Nanobody mutations against an Actinomycetes DUF6900 domain-containing protein

The binder covers a mostly helical surface of its target, a DUF6900 domain-containing protein from Actinomycetes. The site joins a helical stretch rich in glutamate to another later in the chain, along with a few strand and loop residues. The binder is a 124-residue nanobody (VHH) that reaches this surface with its three binding loops, CDR1, CDR2 and CDR3.

Target sequence: MTTTMSREDLNQLLTEITNERFDYIPTLEQRLSDELDFHEVSIWGLRQILTQAFEAGLKAGNNGITTITD

Starting binder: EVQLVESGGGLVQPGGSLRLSCAASGFRLLFTLGIGWVRRAPGKGEELVARINTISDSTSYADSVKGRFTISADISKNTAYLQMNSLRVEDTAVYYCAKVIVNTNSGRYWVDYWGQGTLVTVSS

Computed backbone of the complex, before any changes:
Amino acid sequence: MTTTMSREDLNQLLTEITNERFDYIPTLEQRLSDELDFHEVSIWGLRQILTQAFEAGLKAGNNGITTITD
Amino acid sequence: EVQLVESGGGLVQPGGSLRLSCAASGFRLLFTLGIGWVRRAPGKGEELVARINTISDSTSYADSVKGRFTISADISKNTAYLQMNSLRVEDTAVYYCAKVIVNTNSGRYWVDYWGQGTLVTVSS
């Protein structure tokens, strides 16, 4: 059983969570431009993706993931 | 490399049942938002039949199959399942396992990766 999650896997999952709610946000990586890196989000949408990310952490922990690795 | 391998299709009489399996490799269901089943039938286009959010375990279904089909996932086996009960002739289609992203506001979906498909034929 694997106890680690790679940063790449984490970044992909967080991107999926974000894009599912805010389809105009295609990536969470910096693109070094205000137009590309700043987006308006609703408070309810923000709470939704933060909640889902927390739930993802709980699910991973229940399945033996204890560490994020680079 | 991502692969989705379906199994369990076949010929069944109306009212019968089938259980489809989708073994995933190249990614873990634990690390993905959703997996589901899309079907295609001649002349009818494609339909997202069922999806499970593997984080929350919430499920969604097309109206055409609600109450008859059940999607589930086994994280330890990296496998998703579609239990199809009370099958009807109109359920005849090729069923594809799919890594699916769904926009929660619009309901639109995008398939990130498709399986090869498994044929389900419902006929007397």
């Amino acid at each position: 059983m694997t106890t680690t999650m790679s940063r790449e896997d984490l970044n992909q999952l967080l991107t999926e969570i974000t894009n599912e709610r805010f389809d105009y946000i295609p990536t969470l990586e910096q693109r070094l431009s205000d137009e590309l890196d700043f987006h308006e989000v609703s408070i309810w949408g923000l709470r939704q993706i933060l909640t889902q990310a927390f739930e993802a952490g709980l699910k991973a922990g229940n399945n033996g993931i204890t560490t994020i690795t680079d | 490399e991502v692969q989705l391998v379906e199994s369990g299709g076949g010929l069944v009489q109306p009212g019968g049942s089938l259980r489809l399996s989708c073994a995933a490799s190249g990614f873990r269901l634990l690390f993905t938002l959703g997996i589901g089943w899309v079907r295609r039938a001649p002349g009818k286009g494609e339909e997202l039949v069922a999806r499970i959010n593997t984080i929350s375990d919430s499920t969604s279904y097309a109206d055409s199959v609600k109450g008859r089909f059940t999607i589930s996932a086994d994280i330890s086996k990296n496998t998703a399942y579609l239990q199809m009960n009370s099958l009807r002739v109109e359920d005849t289609a090729v069923y594809y396992c799919a890594k699916v992203i769904v926009n929660t506001n619009s309901g639109r979906y995008w398939v990130d990766y498709w399986g090869q498909g498994t044929l389900v034929t419902v006929s007397s």

All structures and outcomes here are computed, and none is measured. Numbering is sequential along each chain and follows no antibody scheme. Target residues are always labelled as such, and all others belong to the binder. A script chooses the mutations and applies them to the template, meaning the best design so far.

1. S56->T/N105->R. In the starting design, S56 in CDR2 grazes target E55, and N105 in CDR3 grazes target R21. Predicted binding after these mutations is, tentatively, unchanged. T56 only brushes target Q52 and E55. R105 lies against target R21, where repulsion between like charges may cancel the benefit of added contact. The starting design remains the template.

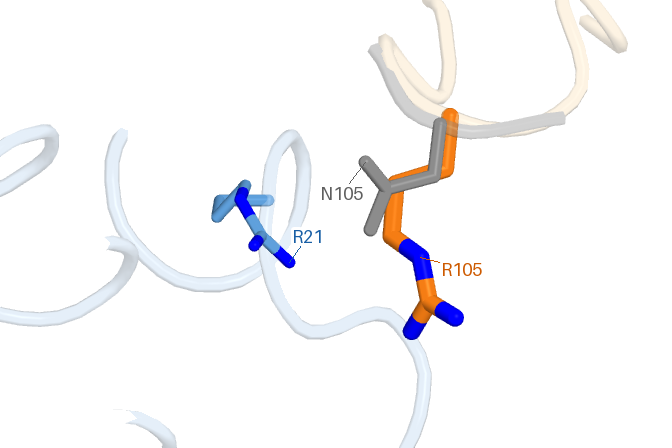
N105->R beside target R21, with the old side chain in gray, the new one in orange and the target in blue. These views use one predicted model apiece and draw its polar contacts as dashes; the text goes by what most predictions agree on, which may be fewer bonds.

2. R28->Y/L33->K. Both sit in CDR1. R28 lightly contacts target T2 and I65, while L33 rests on target E16, I17 and E20 and makes a backbone hydrogen bond to target E16. The mutant is flagged for a possible large loss of predicted affinity and dropped. It cannot be placed reliably on the target. Despite the nearby acids, lysine may be a poor substitute for leucine's nonpolar packing.

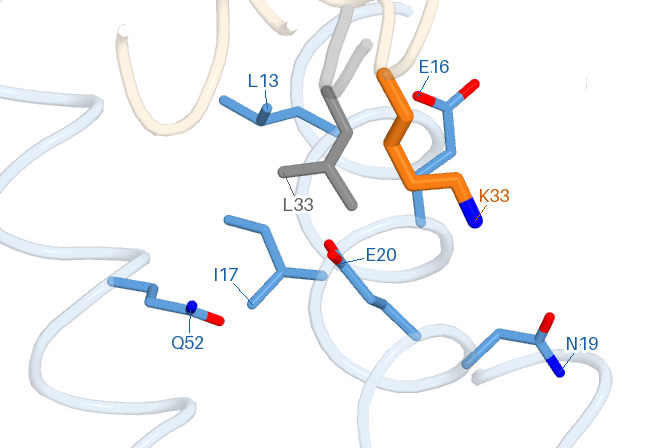
L33->K among target L13, E16, I17, N19, E20 and Q52.

3. L30->N/K99->H. L30 in CDR1 leans on target K59 and N63, and K99 in CDR3 forms a salt bridge with target E16. The computed effect on binding is strongly unfavorable, so the template stands. No dependable bound structure emerges. Polar asparagine plausibly gives up the leucine's hydrophobic contact, although this mutant does not separate the two mutations.

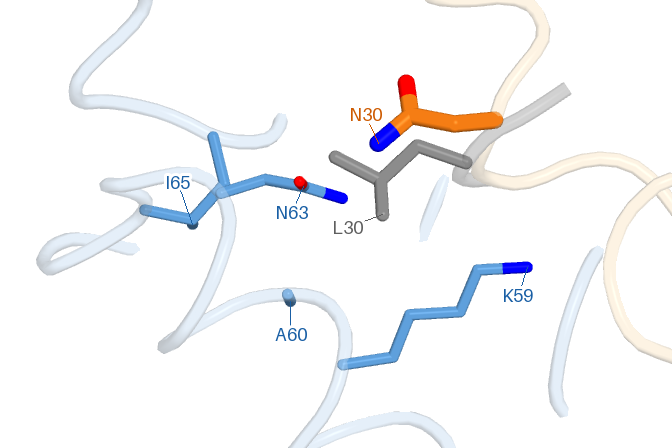
L30->N near target K59, A60, N63 and I65.

4. F31->S/N103->R. F31 in CDR1 covers target M5, D9 and I65, and N103 in CDR3 hydrogen-bonds to the backbone of target E20. What follows for predicted binding is severe impairment, and neither mutation is kept. The binder's position becomes uncertain. Serine is probably too small and polar to replace the ring against methionine and isoleucine, and the arginine may add to the damage.

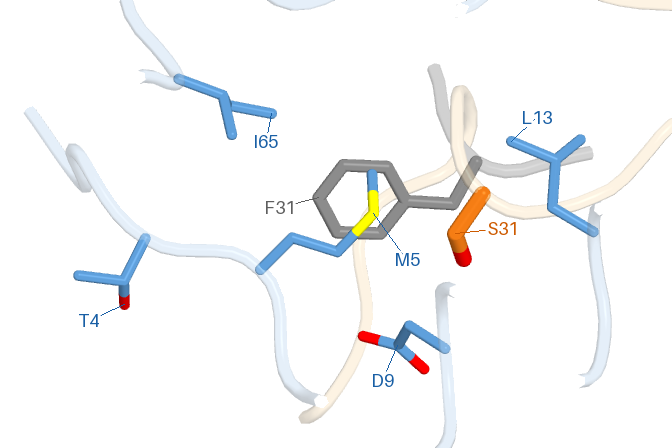
F31->S with target T4, M5, D9, L13 and I65.

5. T54->Y/N105->E. T54 in CDR2 makes a backbone hydrogen bond to target K59, and N105 just reaches target R21. The resulting binder is predicted to be about as tight as the template, which stays. Y54 keeps the backbone bond, and E105 settles against target R21 in a salt bridge. The charges now match, but the cost of shedding water may offset their attraction.

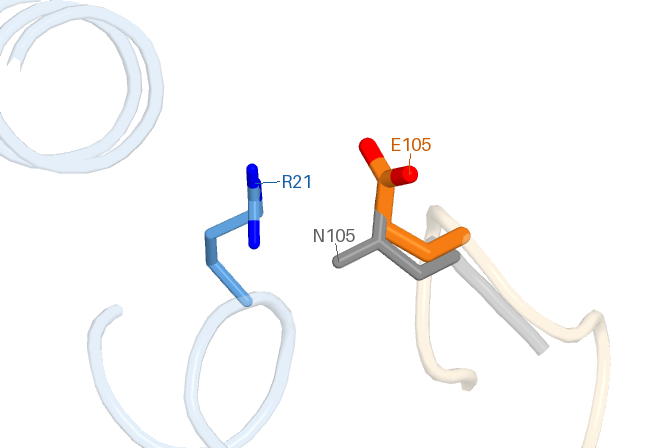
N105->E beside target R21.

6. T32->I/I101->R. T32 in CDR1 hydrogen-bonds to target E16, while I101 in CDR3 skims target E16, N19 and E20. Predicted affinity is improved over the template, and this mutant replaces it. I32 only grazes target L13 and E16, but R101 hydrogen-bonds to target N19. V102 gains a backbone hydrogen bond to target E20, as N103 loses its bond to that residue and T104 its packing there. A long, positive side chain may suit this acidic region, though either mutation could supply the gain.

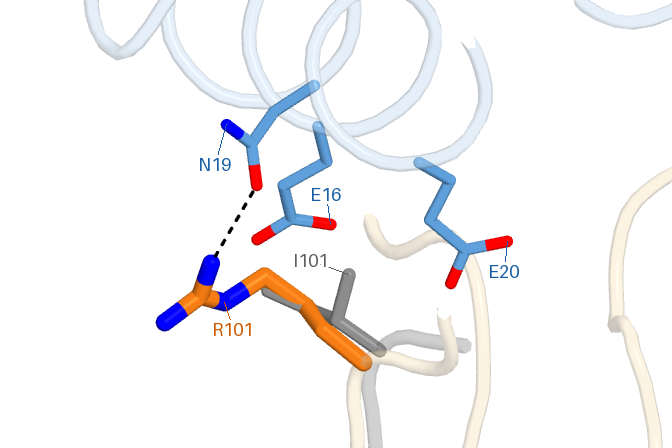
I101->R with target E16, N19 and E20.

7. I32->L/R101->H. In the new template, I32 brushes target L13 and E16, and R101 bonds to target N19. Modelled binding after the change appears about the same, so the template is kept. L32 just reaches target L13. H101 lies on target E16 and E20 and hydrogen-bonds to the latter, which W110 now also contacts. L33 loses its backbone bond to target E16, so gains and losses may balance.

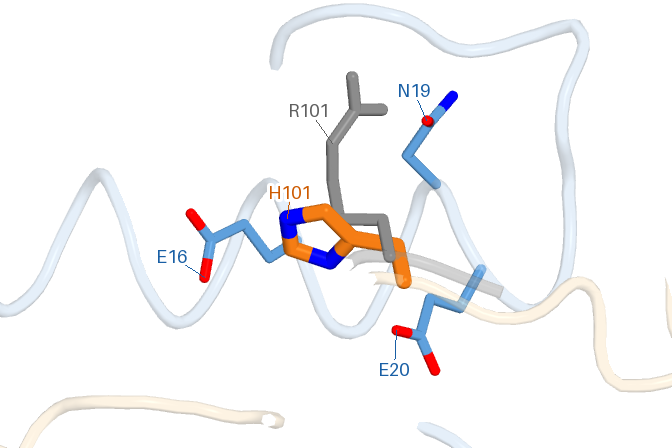
R101->H with target E16, N19 and E20.

8. L30->H/R101->K. L30 now nestles among target K59, A60, N63 and I65, and R101 bonds to target N19. The prediction flags a possible steep loss of affinity, and the mutant is set aside. Its contacts are too uncertain to read. Since lysine preserves the charge at 101, the polar ring replacing leucine at 30 seems the likelier cause.

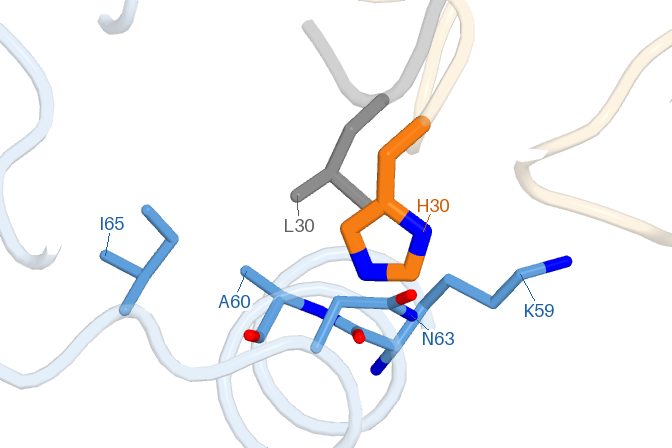
L30->H laid onto the template's pose, with target K59, A60, N63 and I65.

9. I55->W/V102->Y. I55 in CDR2 fits against target I17, Q52, E55 and A56, and V102 in CDR3 makes a backbone hydrogen bond to target E20. The expected effect on binding is highly unfavorable, leaving the template in place. No trustworthy complex results. I55 touches both helical stretches, and tryptophan may be too bulky for that space, though tyrosine could also disturb CDR3.

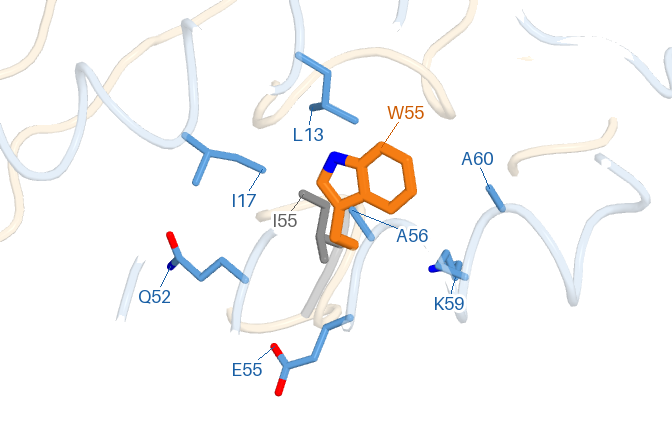
I55->W among target L13, I17, Q52, E55, A56, K59 and A60.

10. L30->Y/D57->Q. L30 contacts target K59, A60, N63 and I65, and D57 in CDR2 forms a salt bridge with that same lysine. The predicted consequence is a major impairment of binding, and both mutations are discarded. Y30 retains only target A60 and N63, and Q57 scarcely reaches target K59. Elsewhere, F31 leaves target D9, I55 leaves target I17, and L33 loses its backbone bond to target E16. Loosening the hold around the lysine may shift the whole interface.

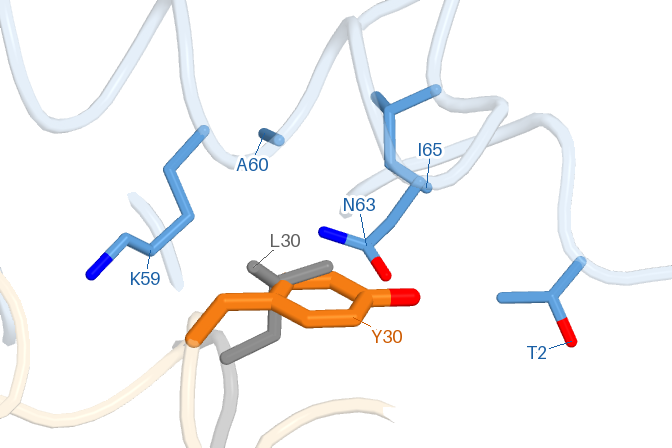
L30->Y with target T2, K59, A60, N63 and I65.

11. N53->Y/R101->T. N53 in CDR2 grazes target Q52, and R101 bonds to target N19. This mutant is modelled as binding about as tightly as the template and is not adopted. Y53 hydrogen-bonds to target E20, T101 rests on that glutamate, and T104 gains packing there and a bond to its backbone. I55, however, pulls away from target I17 and E55, which may offset these additions.

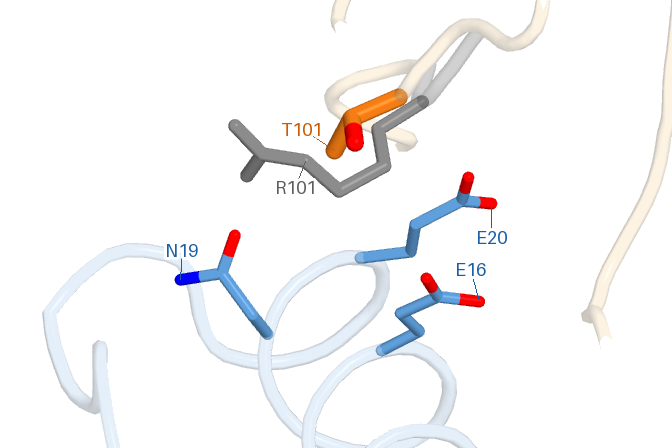
R101->T with target E16, N19 and E20.

12. L30->F/D112->S. L30 sits against target K59, A60, N63 and I65, while D112 in CDR3 lies near the like charge of target E16. Predicted affinity is greatly diminished versus the template, which is retained. The binder finds no convincing placement. Removing a repulsion should help in principle, so suspicion falls on the ring at 30, where shape may matter as much as hydrophobicity. A structural role for D112 remains possible.

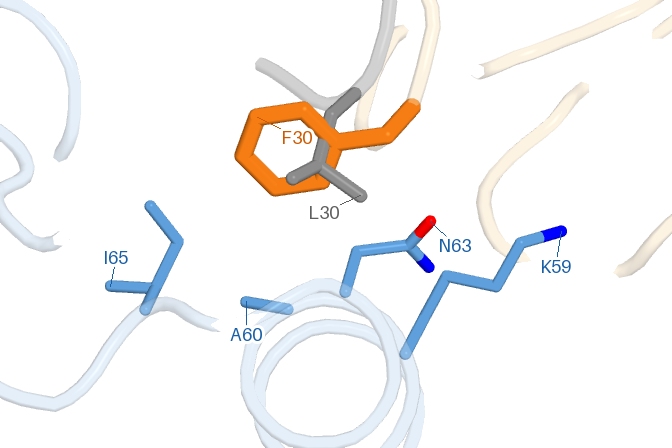
L30->F laid onto the template's pose, with target K59, A60, N63 and I65.

13. T54->L/K99->H. T54 makes its backbone bond to target K59, and K99 its salt bridge with target E16. Predicted binding after these mutations is improved, and the mutant becomes the template. L54 keeps the backbone bond, and H99 hydrogen-bonds to target E16. These contacts do not readily explain the gain or assign it to either mutation. Because K99->H also occurs in mutant 3, the loss there now points more toward L30->N, although the templates differ.

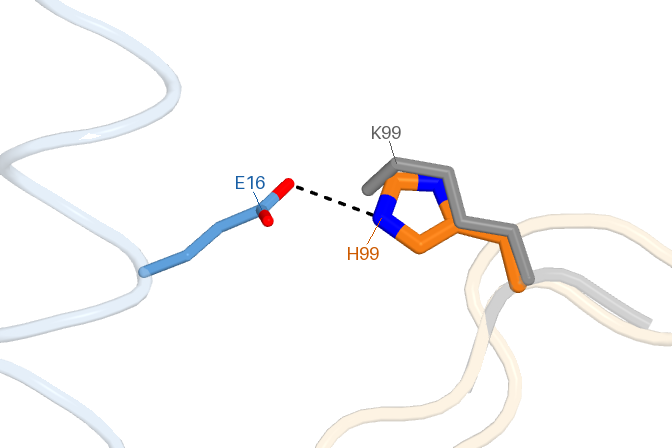
K99->H beside target E16.

14. L33->Y/R101->K. L33 lies on target E16, I17 and E20, and R101 bonds to target N19. The flag here is a possible large drop in computed affinity, so the template holds. Y33 keeps the leucine's contacts, reaches target L13 and hydrogen-bonds to target E20 and Q52, while K101 rests on target E16. Yet I55 loses target Q52, and V102 loses its backbone bond to target E20. The larger ring may win its contacts by displacing neighbors.

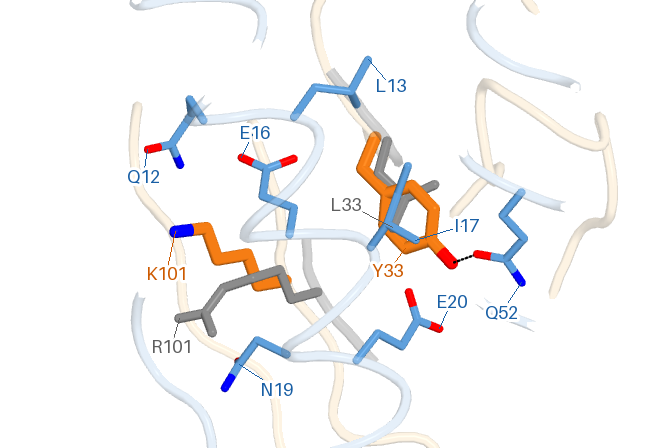
L33->Y/R101->K with target Q12, L13, E16, I17, N19, E20 and Q52.

15. L33->Y/R101->L. Again L33 starts against target E16, I17 and E20, and R101 is bonded to target N19. The modelled effect on binding is sharply unfavorable, and the mutant is dropped. Y33 hydrogen-bonds to target Q52, which I55 again loses, and L101 lies on target E16 and E20. The shared tyrosine is the likelier culprit, since mutants 7 and 11 give up R101 at little apparent cost, but it is never tested alone.

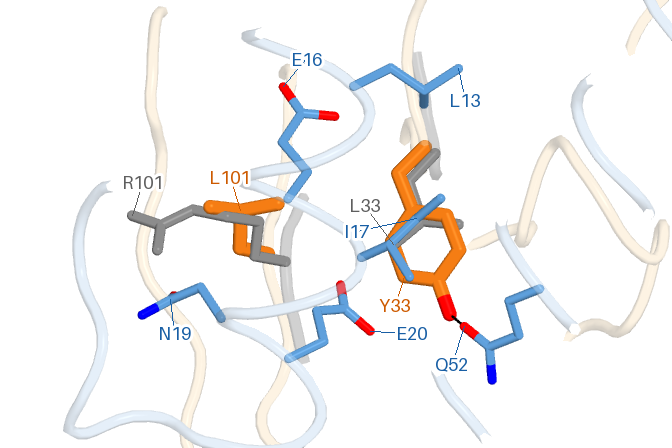
L33->Y/R101->L with target L13, E16, I17, N19, E20 and Q52.

16. R28->L/T104->H. In this template, R28 hydrogen-bonds to the backbone of target T2, and T104 in CDR3 pairs backbone to backbone with target E20. What follows for predicted binding is no net effect, and the template stays. L28 rests against target T2, while H104 keeps the backbone bond and adds contact with target R21. That bond needs no particular side chain, which may explain the tolerance at 104.

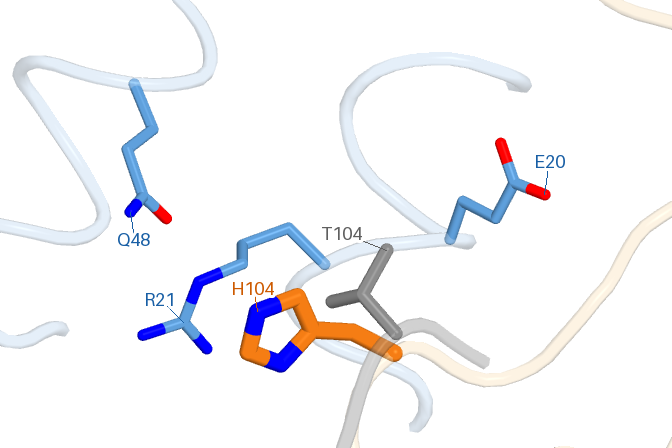
T104->H with target E20, R21 and Q48.

17. L54->Y/H99->G. L54 has a backbone bond to target K59, and H99 hydrogen-bonds to target E16. The result is predicted to be a far looser binder than the template and is not kept. Y54 preserves the backbone bond, but G99 makes no lasting contact with the target. Since mutant 5 tolerates Y54, glycine is the likelier cause, removing a polar contact and perhaps making CDR3 too flexible.

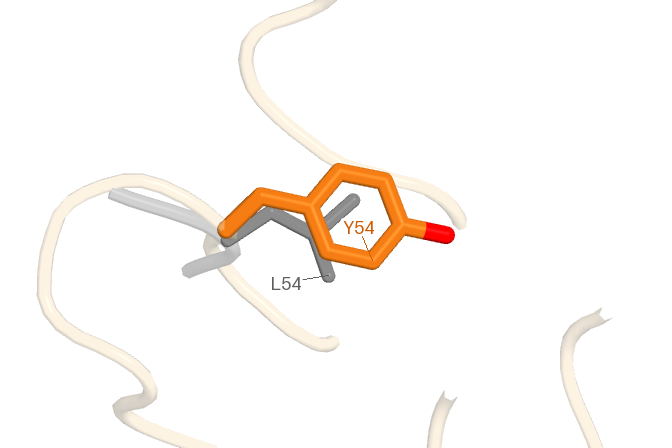
L54->Y, with no target residue close enough to be drawn.

18. N53->F/V100->H. N53 now hydrogen-bonds to target Q52, and V100 in CDR3 grazes target E20. Computed affinity is much diminished versus the template, which stands. F53 lies on target E20, H100 has no stable target contact, and T104 loses its backbone pairing with target E20. Unlike asparagine or the tyrosine of mutant 11, phenylalanine offers no side-chain hydrogen bond. That may matter, as may a shift in CDR3 caused by H100.

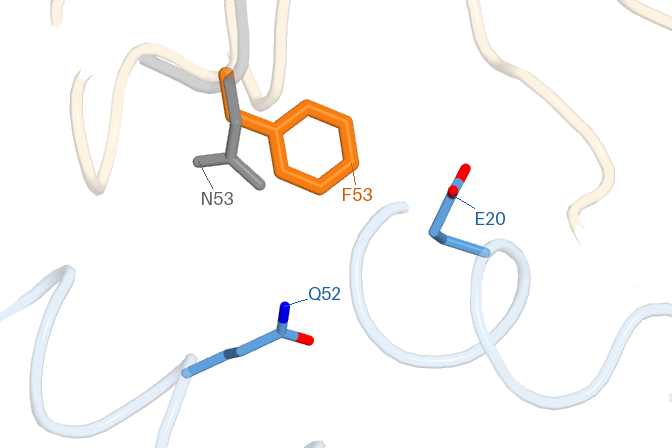
N53->F with target E20 and Q52.

19. R101->T/T104->V. R101 bonds to target N19, and T104 pairs with the backbone of target E20. Predicted binding afterward is, tentatively, unchanged, and the template is kept. T101 rests on target N19, and V104 retains the backbone bond while contacting target E20 and R21. N53 gains a hydrogen bond to target E20 as V102 loses its own, which suggests an even trade.

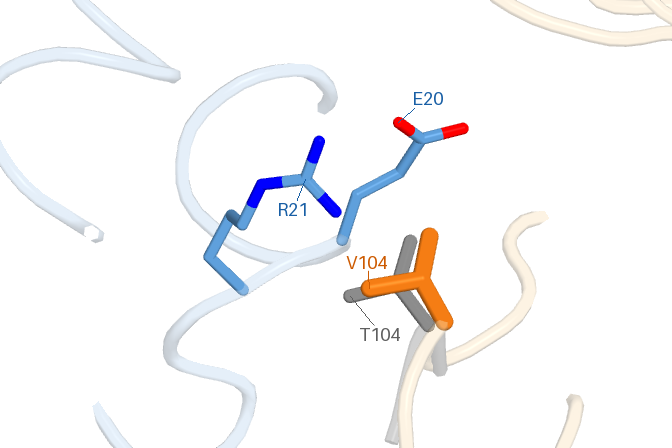
T104->V with target E20 and R21.

The best design is mutant 13, which carries T32->I/T54->L/K99->H/I101->R relative to the start. It is predicted to bind far better than the starting design, with moderate confidence in the modelled interface.

Final binder: EVQLVESGGGLVQPGGSLRLSCAASGFRLLFILGIGWVRRAPGKGEELVARINLISDSTSYADSVKGRFTISADISKNTAYLQMNSLRVEDTAVYYCAHVRVNTNSGRYWVDYWGQGTLVTVSS

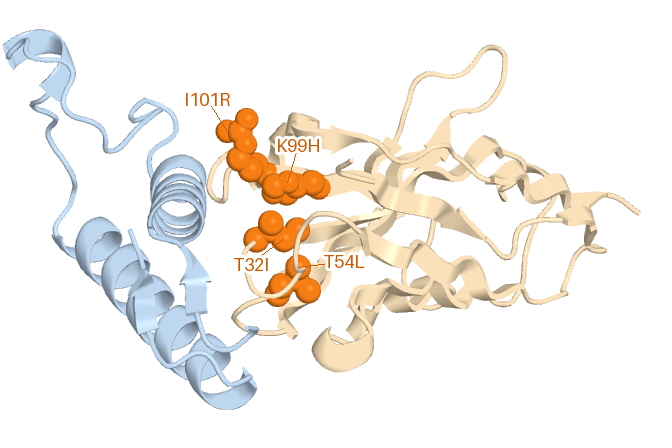
The final complex, with the target in pale blue, the binder in pale orange and the side chains that differ from the start as orange spheres.

The predictions favor a binder with closely fitted nonpolar anchors: L30 against target K59, A60, N63 and I65, F31 over target M5, D9 and I65, L33 on target E16, I17 and E20, and I55 against target I17, Q52, E55 and A56. Every mutant that alters one of these fares far worse, though always with a second mutation present. Medium-sized aliphatic side chains appear to suit 30, 33 and 55, and an aromatic ring suits 31.

Around these anchors, the predictions favor polar partners: H99 for target E16, R51 for target E20, D57 for target K59, and a side chain able to hydrogen-bond at 53. CDR3 also holds target E20 through the backbone of V102 and T104. Arginine at 101 reaches target N19, but mutants with histidine or threonine there do about as well. I32 and L54 arrive with the gains, although their own contributions are unresolved, and positions 56, 104 and 105 accept changes without evident benefit. The predictions argue against rings or polar groups at the aliphatic anchors, a small residue at 31, glycine at 99, and extra contacts gained at the expense of the existing fit.